# Fitting a minibinder to an ASCH domain-containing protein

A surface made of strands and loops poses a mixed chemical problem. On this target, an ASCH domain-containing protein, aromatic and aliphatic side chains lie among charged groups and exposed backbone. A binder has to cover the greasy parts while replacing the hydrogen bonds that the polar parts would otherwise make with water.

Target sequence: MILGFRTTHKGRPTGFVEKINSGQKIHTLREDKNQRWRAGRHIEFATGVRTKQYSQFKNDTCKSTQRVFMSMGQVRLEISIDDTYLYPPDIKELAINDGFDTVEDFYNWFVPLVQEAEKDGKHGLPLRLIHWTDKRY

Starting binder, 82 residues: MKKMTVNVIVKETEIDGKEILYLTVFVRPEDKYYKEQFKIDVTDKSSKEKLKLIKKIAKEVAKEFKKENGKDFKFYWKFYIQ

This is the structural model for those sequences.
């Protein structure tokens, strides 16, 4: 299965290709309503998906998945993994391992998506955490 | 019986001389997510009174969820202090 990665976000480089290849970025968060991601799935890492600049840069295997749920809290973005609510240090660990340089960059990526999901009458944004290493939270 | 995790997230803070309780209750079936959020003035309430209030609110949220979904659930309660 193809995992596409953006090389820019809001006019800034993401660095995701380099971070994936160096082992700094060890997972990704995707909507997966049809539950297509599971242990054993082949991963084709690519940029420029659906463009003439399509480029594969890595192959790996999905080691595991976890459920992530994000919602707008009264004082901050609230995040849980499976049945466990994350405190701020845990959110920082998740963000860094997901290839963000700071928690602020992580929030700038996900807060708009969560806000949009909540406008549609939903209580938050469910995501699949896709692991290609043995890390689990 | 379907497993139901209920996460109760509590933060207390002081605003303008009042003690404010921020309470978020998540009811988490695997394929559905339901939340209720509360902002409560708990000035001059004892720790025992606050705990009773938190438990009362969390139970009412779970009860409303059951009424709307019409299923038997085994509840697993998790409490988080900010």
């Amino acid at each position: 299965m193809i995992l596409g990665f953006r090389t820019t976000h809001k006019g800034r480089p993401t660095g995701f290709v380099e971070k994936i290849n160096s082992g700094q970025k060890i997972h990704t968060l995707r909507e997966d309503k049809n539950q297509r991601w599971r242990a054993g799935r082949h991963i084709e890492f690519a940029t420029g998906v659906r463009t003439k600049q399509y480029s594969q840069f890595k192959n790996d295997t999905c080691k595991s998945t976890q459920r992530v749920f994000m919602s707008m809290g009264q004082v901050r973005l609230e995040i849980s993994i499976d049945d466990t609510y994350l405190y701020p240090p845990d959110i920082k660990e998740l963000a860094i391992n997901d290839g963000f340089d700071t928690v602020e960059d992580f929030y700038n990526w996900f807060v708009p998506l969560v806000q949009e999901a909540e406008k549609d009458g939903k209580h938050g944004l469910p995501l699949r955490l896709i692991h290609w290493t043995d890390k689990r939270y | 019986m379907k497993k139901m995790t209920v996460n109760v997230i509590v933060k207390e803070t002081e605003i303008d001389g009042k003690e404010i309780l921020y309470l978020t209750v998540f009811v988490r079936p695997e394929d559905k997510y339901y939340k209720e959020q509360f902002k409560i003035d708990v000035t001059d309430k004892s720790s025992k009174e606050k705990l009773k209030l938190i438990k009362k609110i969390a139970k009412e949220v779970a009860k409303e969820f059951k009424k709307e979904n019409g299923k038997d659930f085994k509840f697993y309660w998790k409490f988080y202090i900010q």

All structures and binding outcomes here were computed, not measured. Each mutant was built from and compared with the reference, meaning the best design up to that point.

## 1. L23->A

Binder L23, in the second strand, hydrogen-bonded through its backbone to target Q74. The prediction for L23->A was a loss of binding relative to the reference.

The mutant could not be placed reliably on the target. Alanine has the same backbone groups, so the leucine side chain may have helped hold the strand in position.

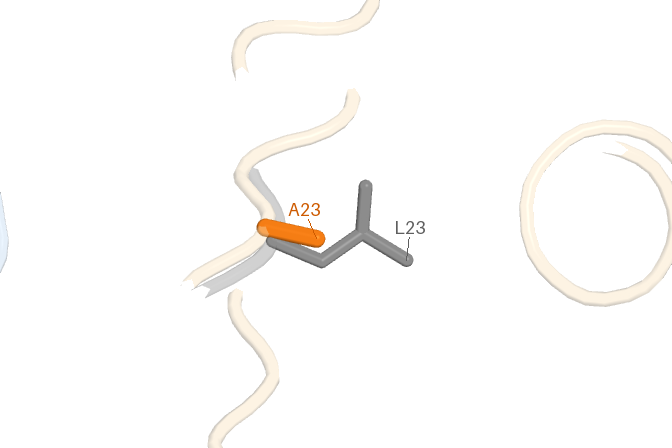
The L23->A site, with no target residue near enough to draw; close-ups show old side chains in gray, new ones in orange and target residues in blue. The close-ups each come from a single predicted structure, whose polar contacts are dashed; only those that persist from model to model count as bonds in the text.

## 2. K11->Y and Y34->F

Binder K11 lay against target V75, and binder Y34 against target H123. With both replaced, predicted binding held steady, and the reference stayed.

Y11 kept the V75 contact, whereas F34 only grazed H123. Binder T24 gained a hydrogen bond to target E78, but binder R28 drew near the like-charged target R67. Gains and losses may have cancelled.

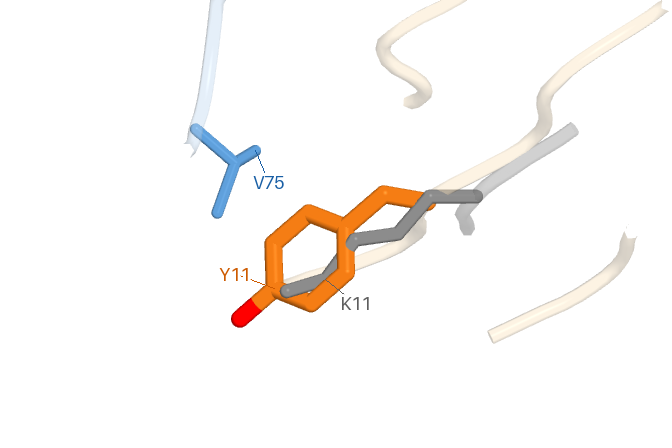
K11->Y beside target V75.

## 3. R28->K and Y80->F

Binder R28 touched target F69 and hydrogen-bonded to target S80. Binder Y80 rested against target Y85 and Y87 and bonded to the Y85 backbone. The binder carrying both substitutions fell far short of the reference in modelled binding.

No dependable complex emerged. Phenylalanine lacks tyrosine's hydroxyl, and lysine lacks arginine's broad hydrogen-bonding group, so either change could have been responsible.

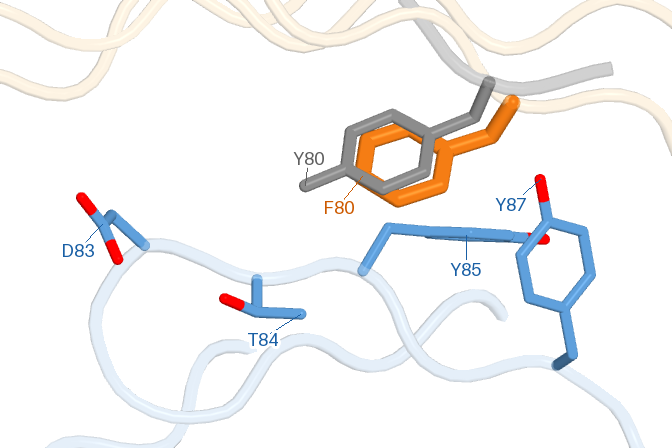
Y80->F with target D83, T84, Y85 and Y87.

## 4. T5->I

Binder T5, in the first strand, leaned against target D83. In silico, the affinity of T5->I was on par with the reference, which was retained.

Isoleucine preserved the contact, while binder Y22 lost touch with target V75. The threonine hydroxyl was apparently dispensable.

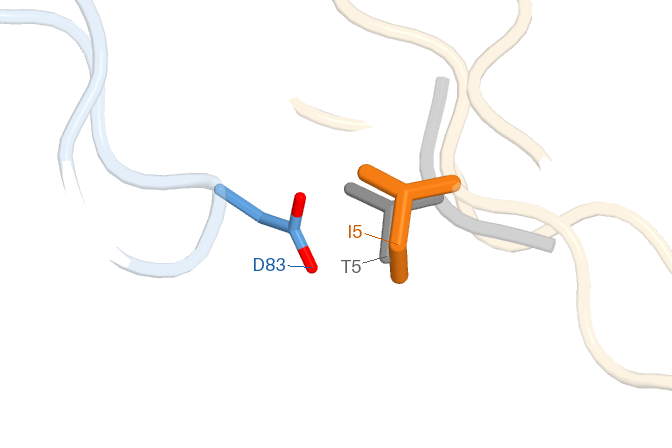
T5->I next to target D83.

## 5. K35->S

Binder K35, in the third strand, formed a salt bridge with target E118 and a hydrogen bond to the target M72 backbone. It also lay against target H123 and bonded to it through its own backbone. The model returned severely impaired binding for K35->S.

The mutant's position on the target became uncertain. Serine is short and uncharged, and probably could not replace an amine that reached both a carboxylate and the target backbone.

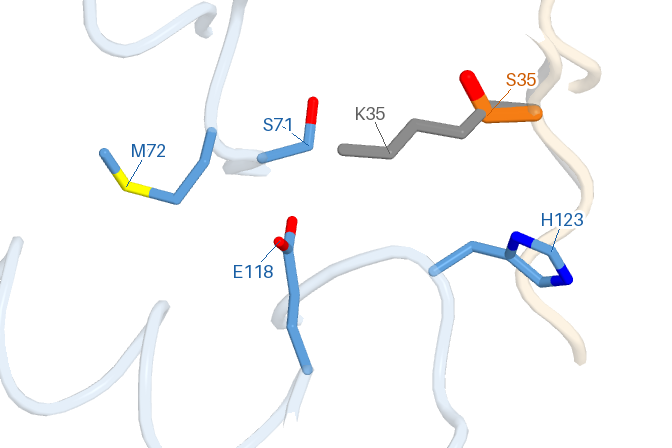
K35->S laid onto the earlier design's pose, with target S71, M72, E118 and H123.

## 6. T5->V, N7->I and Y22->L

Binder T5 contacted target D83, binder N7 only brushed target D83 and Y85, and binder Y22 covered target Q74 and V75. The computed verdict on the combination was beneficial, and it became the reference.

V5 and I7 both sat against D83, L22 retained Q74, and binder Q82 picked up V75. Valine and isoleucine favor strand geometry and may have firmed up the first strand, though no substitution was tested alone here.

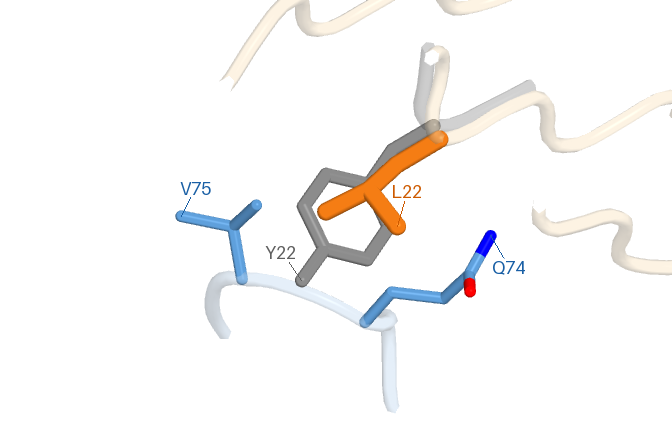
Y22->L with target Q74 and V75.

## 7. K11->Y, Q37->K and S46->N

Binder K11 touched target V75. Binder Q37 bonded to the target M72 backbone and lay along target Q74, while binder S46, in a loop, had no lasting target contact. The predicted result was a gain in binding, and all three substitutions were carried forward.

Y11 added a hydrogen bond to target Y85. K37 kept the glutamine's contacts and also reached target G73, while N46 stayed off the interface. Binder I9 and T24 engaged target E78, although binder I81 lost its backbone bond to target Y87 and binder Q82 left V75. Broader coverage plausibly helped, but the credit belonged to the set.

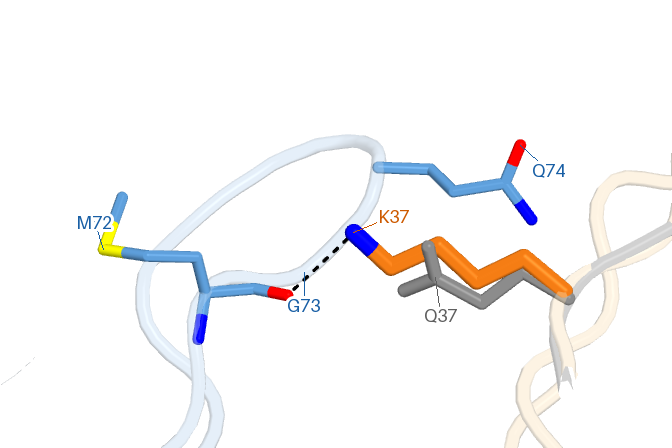
Q37->K with target M72, G73 and Q74.

## 8. Y11->I, F26->I and F38->R

Binder Y11 contacted target V75 and Y85, binder F26 rested on target F69 and S71, and binder F38 made a backbone hydrogen bond to target Q74. Modelled binding stayed level after all three changes, so they were not adopted.

I11 kept only V75, I26 kept only F69, and R38 preserved the backbone bond. The surviving contacts were apparently enough without the aromatic rings.

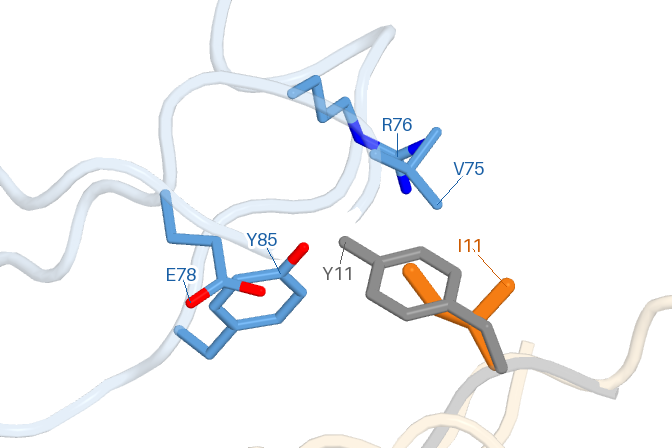
Y11->I among target V75, R76, E78 and Y85.

## 9. L22->M

Binder L22 lay against target Q74. The mutant with methionine there was predicted to underperform the reference.

M22 still met Q74, and binder K39 now did too. These contacts did not explain the loss.

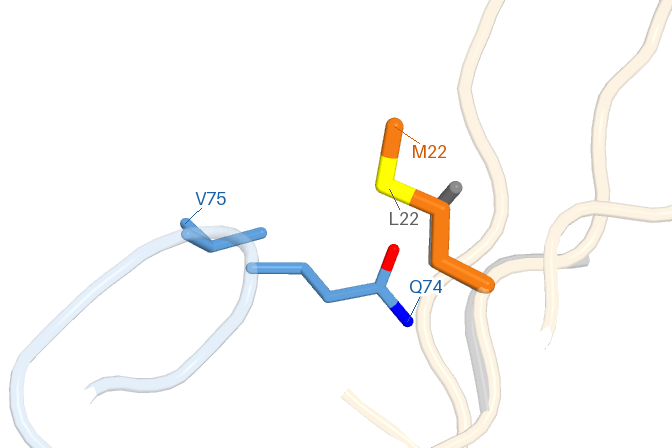
L22->M near target Q74 and V75.

## 10. I9->L

Binder I9, in the first strand, fitted against target E78 and Y85. Computed affinity declined with I9->L.

Leucine touched the same residues. The two side chains are isomers, but isoleucine branches closer to the backbone, which may have suited the strand or the local fit better.

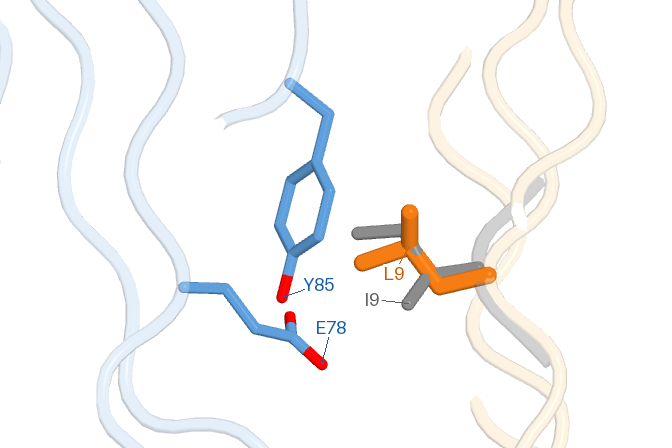
I9->L with target E78 and Y85.

## 11. I81->M

Binder I81, in the fourth strand, made only a glancing contact with target Y87. The model indicated impaired binding for I81->M.

M81 regained the backbone hydrogen bond to Y87, so an added bond did not guarantee a better prediction. Methionine's flexibility might have carried a cost, but the contacts left the cause open.

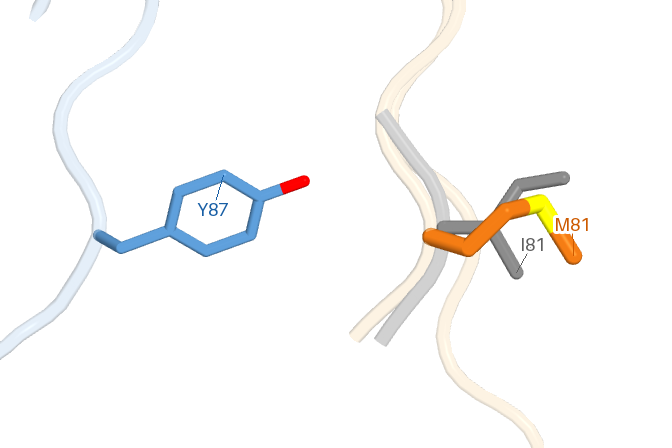
I81->M beside target Y87.

## 12. I9->W

The reference still had binder I9 against target E78 and Y85. The predicted effect of tryptophan there was strongly detrimental.

No trustworthy binding arrangement was found. Together with the leucine result, this suggested a shape-sensitive position with too little room for an indole ring.

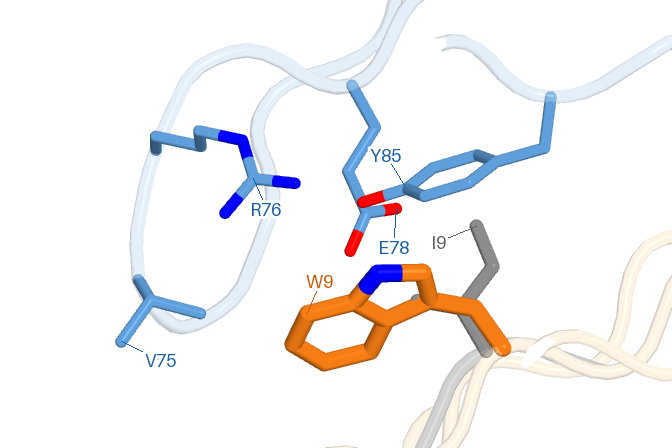
I9->W among target V75, R76, E78 and Y85.

## 13. L22->A and F26->L

Binder L22 touched target Q74, and binder F26 touched target F69 and S71. Shrinking both gave parity in predicted binding, leaving the reference unchanged.

A22 still reached Q74, and L26 kept F69 but not S71. Binder Y11 gained contact with Q74, and binder I81 recovered its backbone bond to target Y87. Neither position seemed to need its full bulk, though these gains may have hidden a cost.

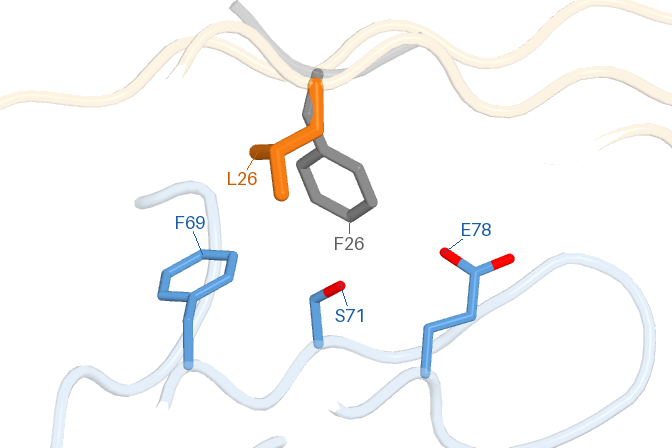
F26->L with target F69, S71 and E78.

## 14. I7->T

Binder I7 sat against target D83. With I7->T, modelled binding deteriorated.

T7 made no persistent target contact. Farther away, binder Y34 lost touch with target H123 and binder K35 lost its backbone bond to it, while binder R28 moved away from target R67. Threonine branches as isoleucine does, so the missing nonpolar bulk was the likelier cause.

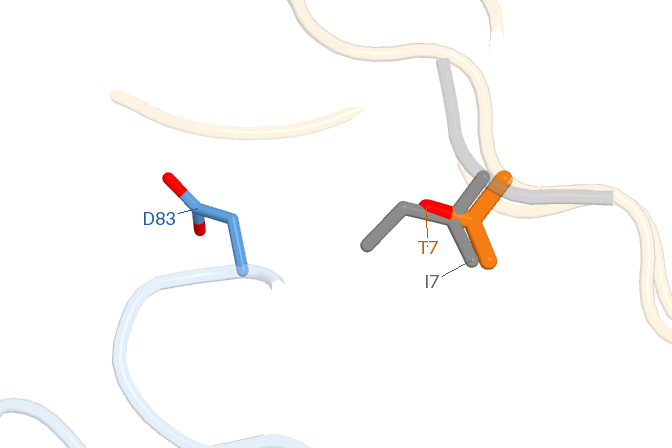
I7->T near target D83.

## 15. I9->L, L23->F and K37->R

Binder I9 contacted target E78 and Y85, and binder L23 bonded through its backbone to target Q74. Binder K37 bonded to the target M72 backbone and lay along target G73 and Q74. This mutant was predicted to bind far less well than the reference.

Its placement was unresolved. I9->L had already been unfavorable alone, and the larger residues at 23 and 37 may have added crowding, but their shares could not be separated.

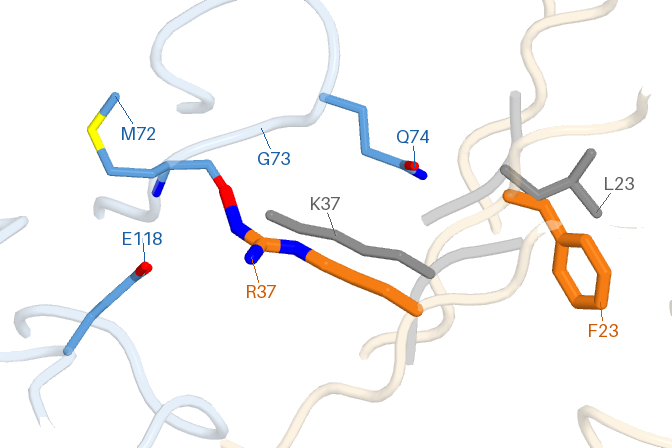
K37->R and L23->F with target M72, G73, Q74 and E118.

## 16. P29->I

Binder P29, in the second strand, had no stable contact with the target. In silico, affinity improved with P29->I, and this mutant became the reference.

I29 also stayed clear of the target. However, binder D31 gained a salt bridge with target R67 and a hydrogen bond to target Q35, and binder F26 reached target E78. Proline restricts the backbone and lacks an amide hydrogen, so replacing it probably let the strand and adjoining loop settle differently.

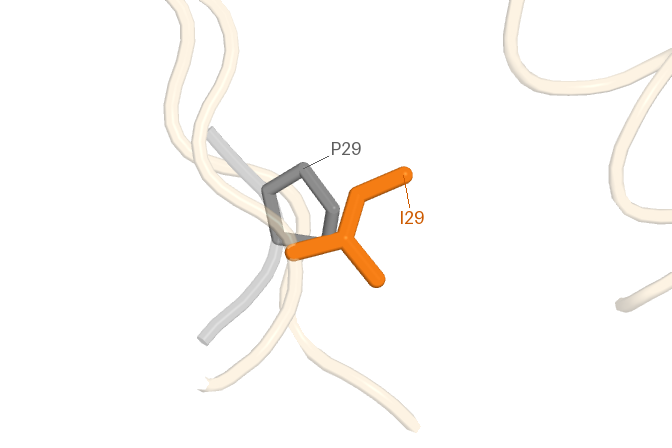
The P29->I site, with no target residue near enough to draw.

## 17. K39->Q

Binder K39, in the third strand, did not consistently touch the target. The model gave improved binding for K39->Q, which was carried forward.

Q39 hydrogen-bonded to target Q74, while binder I9 lost its contact with target E78. A glutamine amide can both donate and accept hydrogen bonds, which likely made it a better partner for Q74 than lysine.

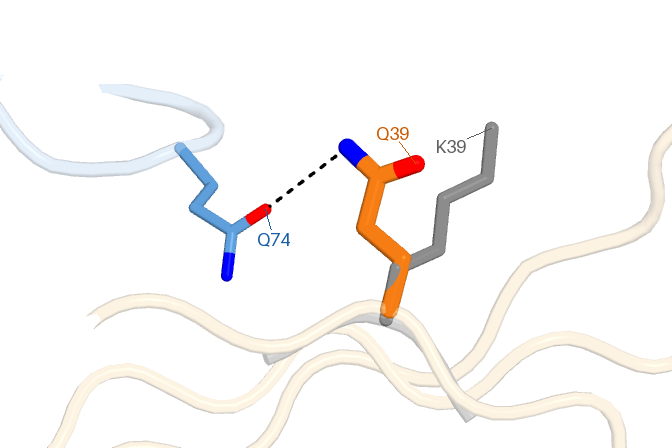
K39->Q beside target Q74.

## 18. K2->E and Q82->N

Binder K2 had no lasting target contact, and the terminal binder Q82 lay against target Y87. The pair was computed to benefit binding and was kept.

E2 remained off the interface, and N82 only skimmed Y87. Neither direct contact accounted for the gain. The shift in overall charge might have contributed, but neither substitution was isolated.

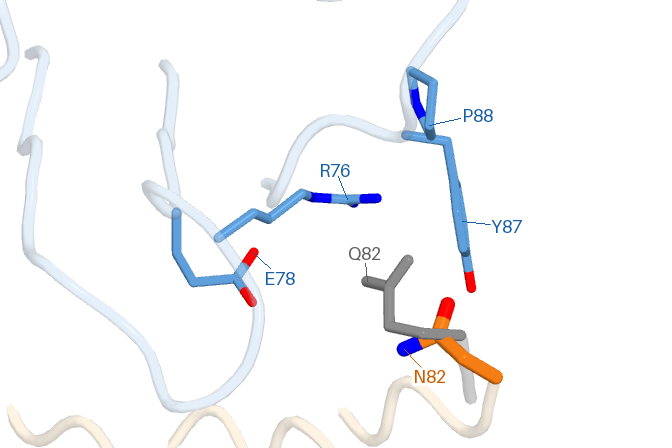
Q82->N with target R76, E78, Y87 and P88.

## What the predictions favored

The best design was mutant 18, carrying K2->E, T5->V, N7->I, K11->Y, Y22->L, P29->I, Q37->K, K39->Q, S46->N and Q82->N. It was predicted to bind far better than the starting binder, and its interface was modelled with confidence.

Final binder: MEKMVVIVIVYETEIDGKEILLLTVFVRIEDKYYKEKFQIDVTDKNSKEKLKLIKKIAKEVAKEFKKENGKDFKFYWKFYIN

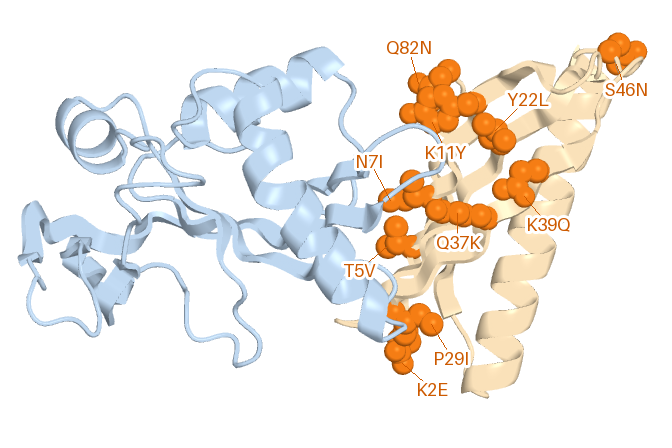
The final complex, with the target in pale blue, the binder in pale orange and side chains that differ from the start as orange spheres.

The predictions favored long polar side chains along the binder's third strand. Binder K35 paired with target E118 and bonded to target S71 and the M72 backbone, which binder K37 also engaged. Target Q74 took hydrogen bonds from binder Q39 and the backbones of binder L23 and F38.

In the first strand, they favored branched nonpolar residues, with binder V5 and I7 against target D83 and binder I9 against target Y85. Binder Y80 covered target Y85 and Y87, and binder F26 and Y33 met target F69. Isoleucine in place of proline at binder position 29 accompanied a salt bridge between binder D31 and target R67. Binder R28 ended up paired with target D83, despite lying close to R67.

Binder positions 11, 26 and 38 tolerated non-aromatic residues, at least in combination. The models argued against serine at binder position 35, leucine or tryptophan at 9, threonine at 7, alanine at 23, methionine at 22 or 81, and the joint change of R28->K and Y80->F.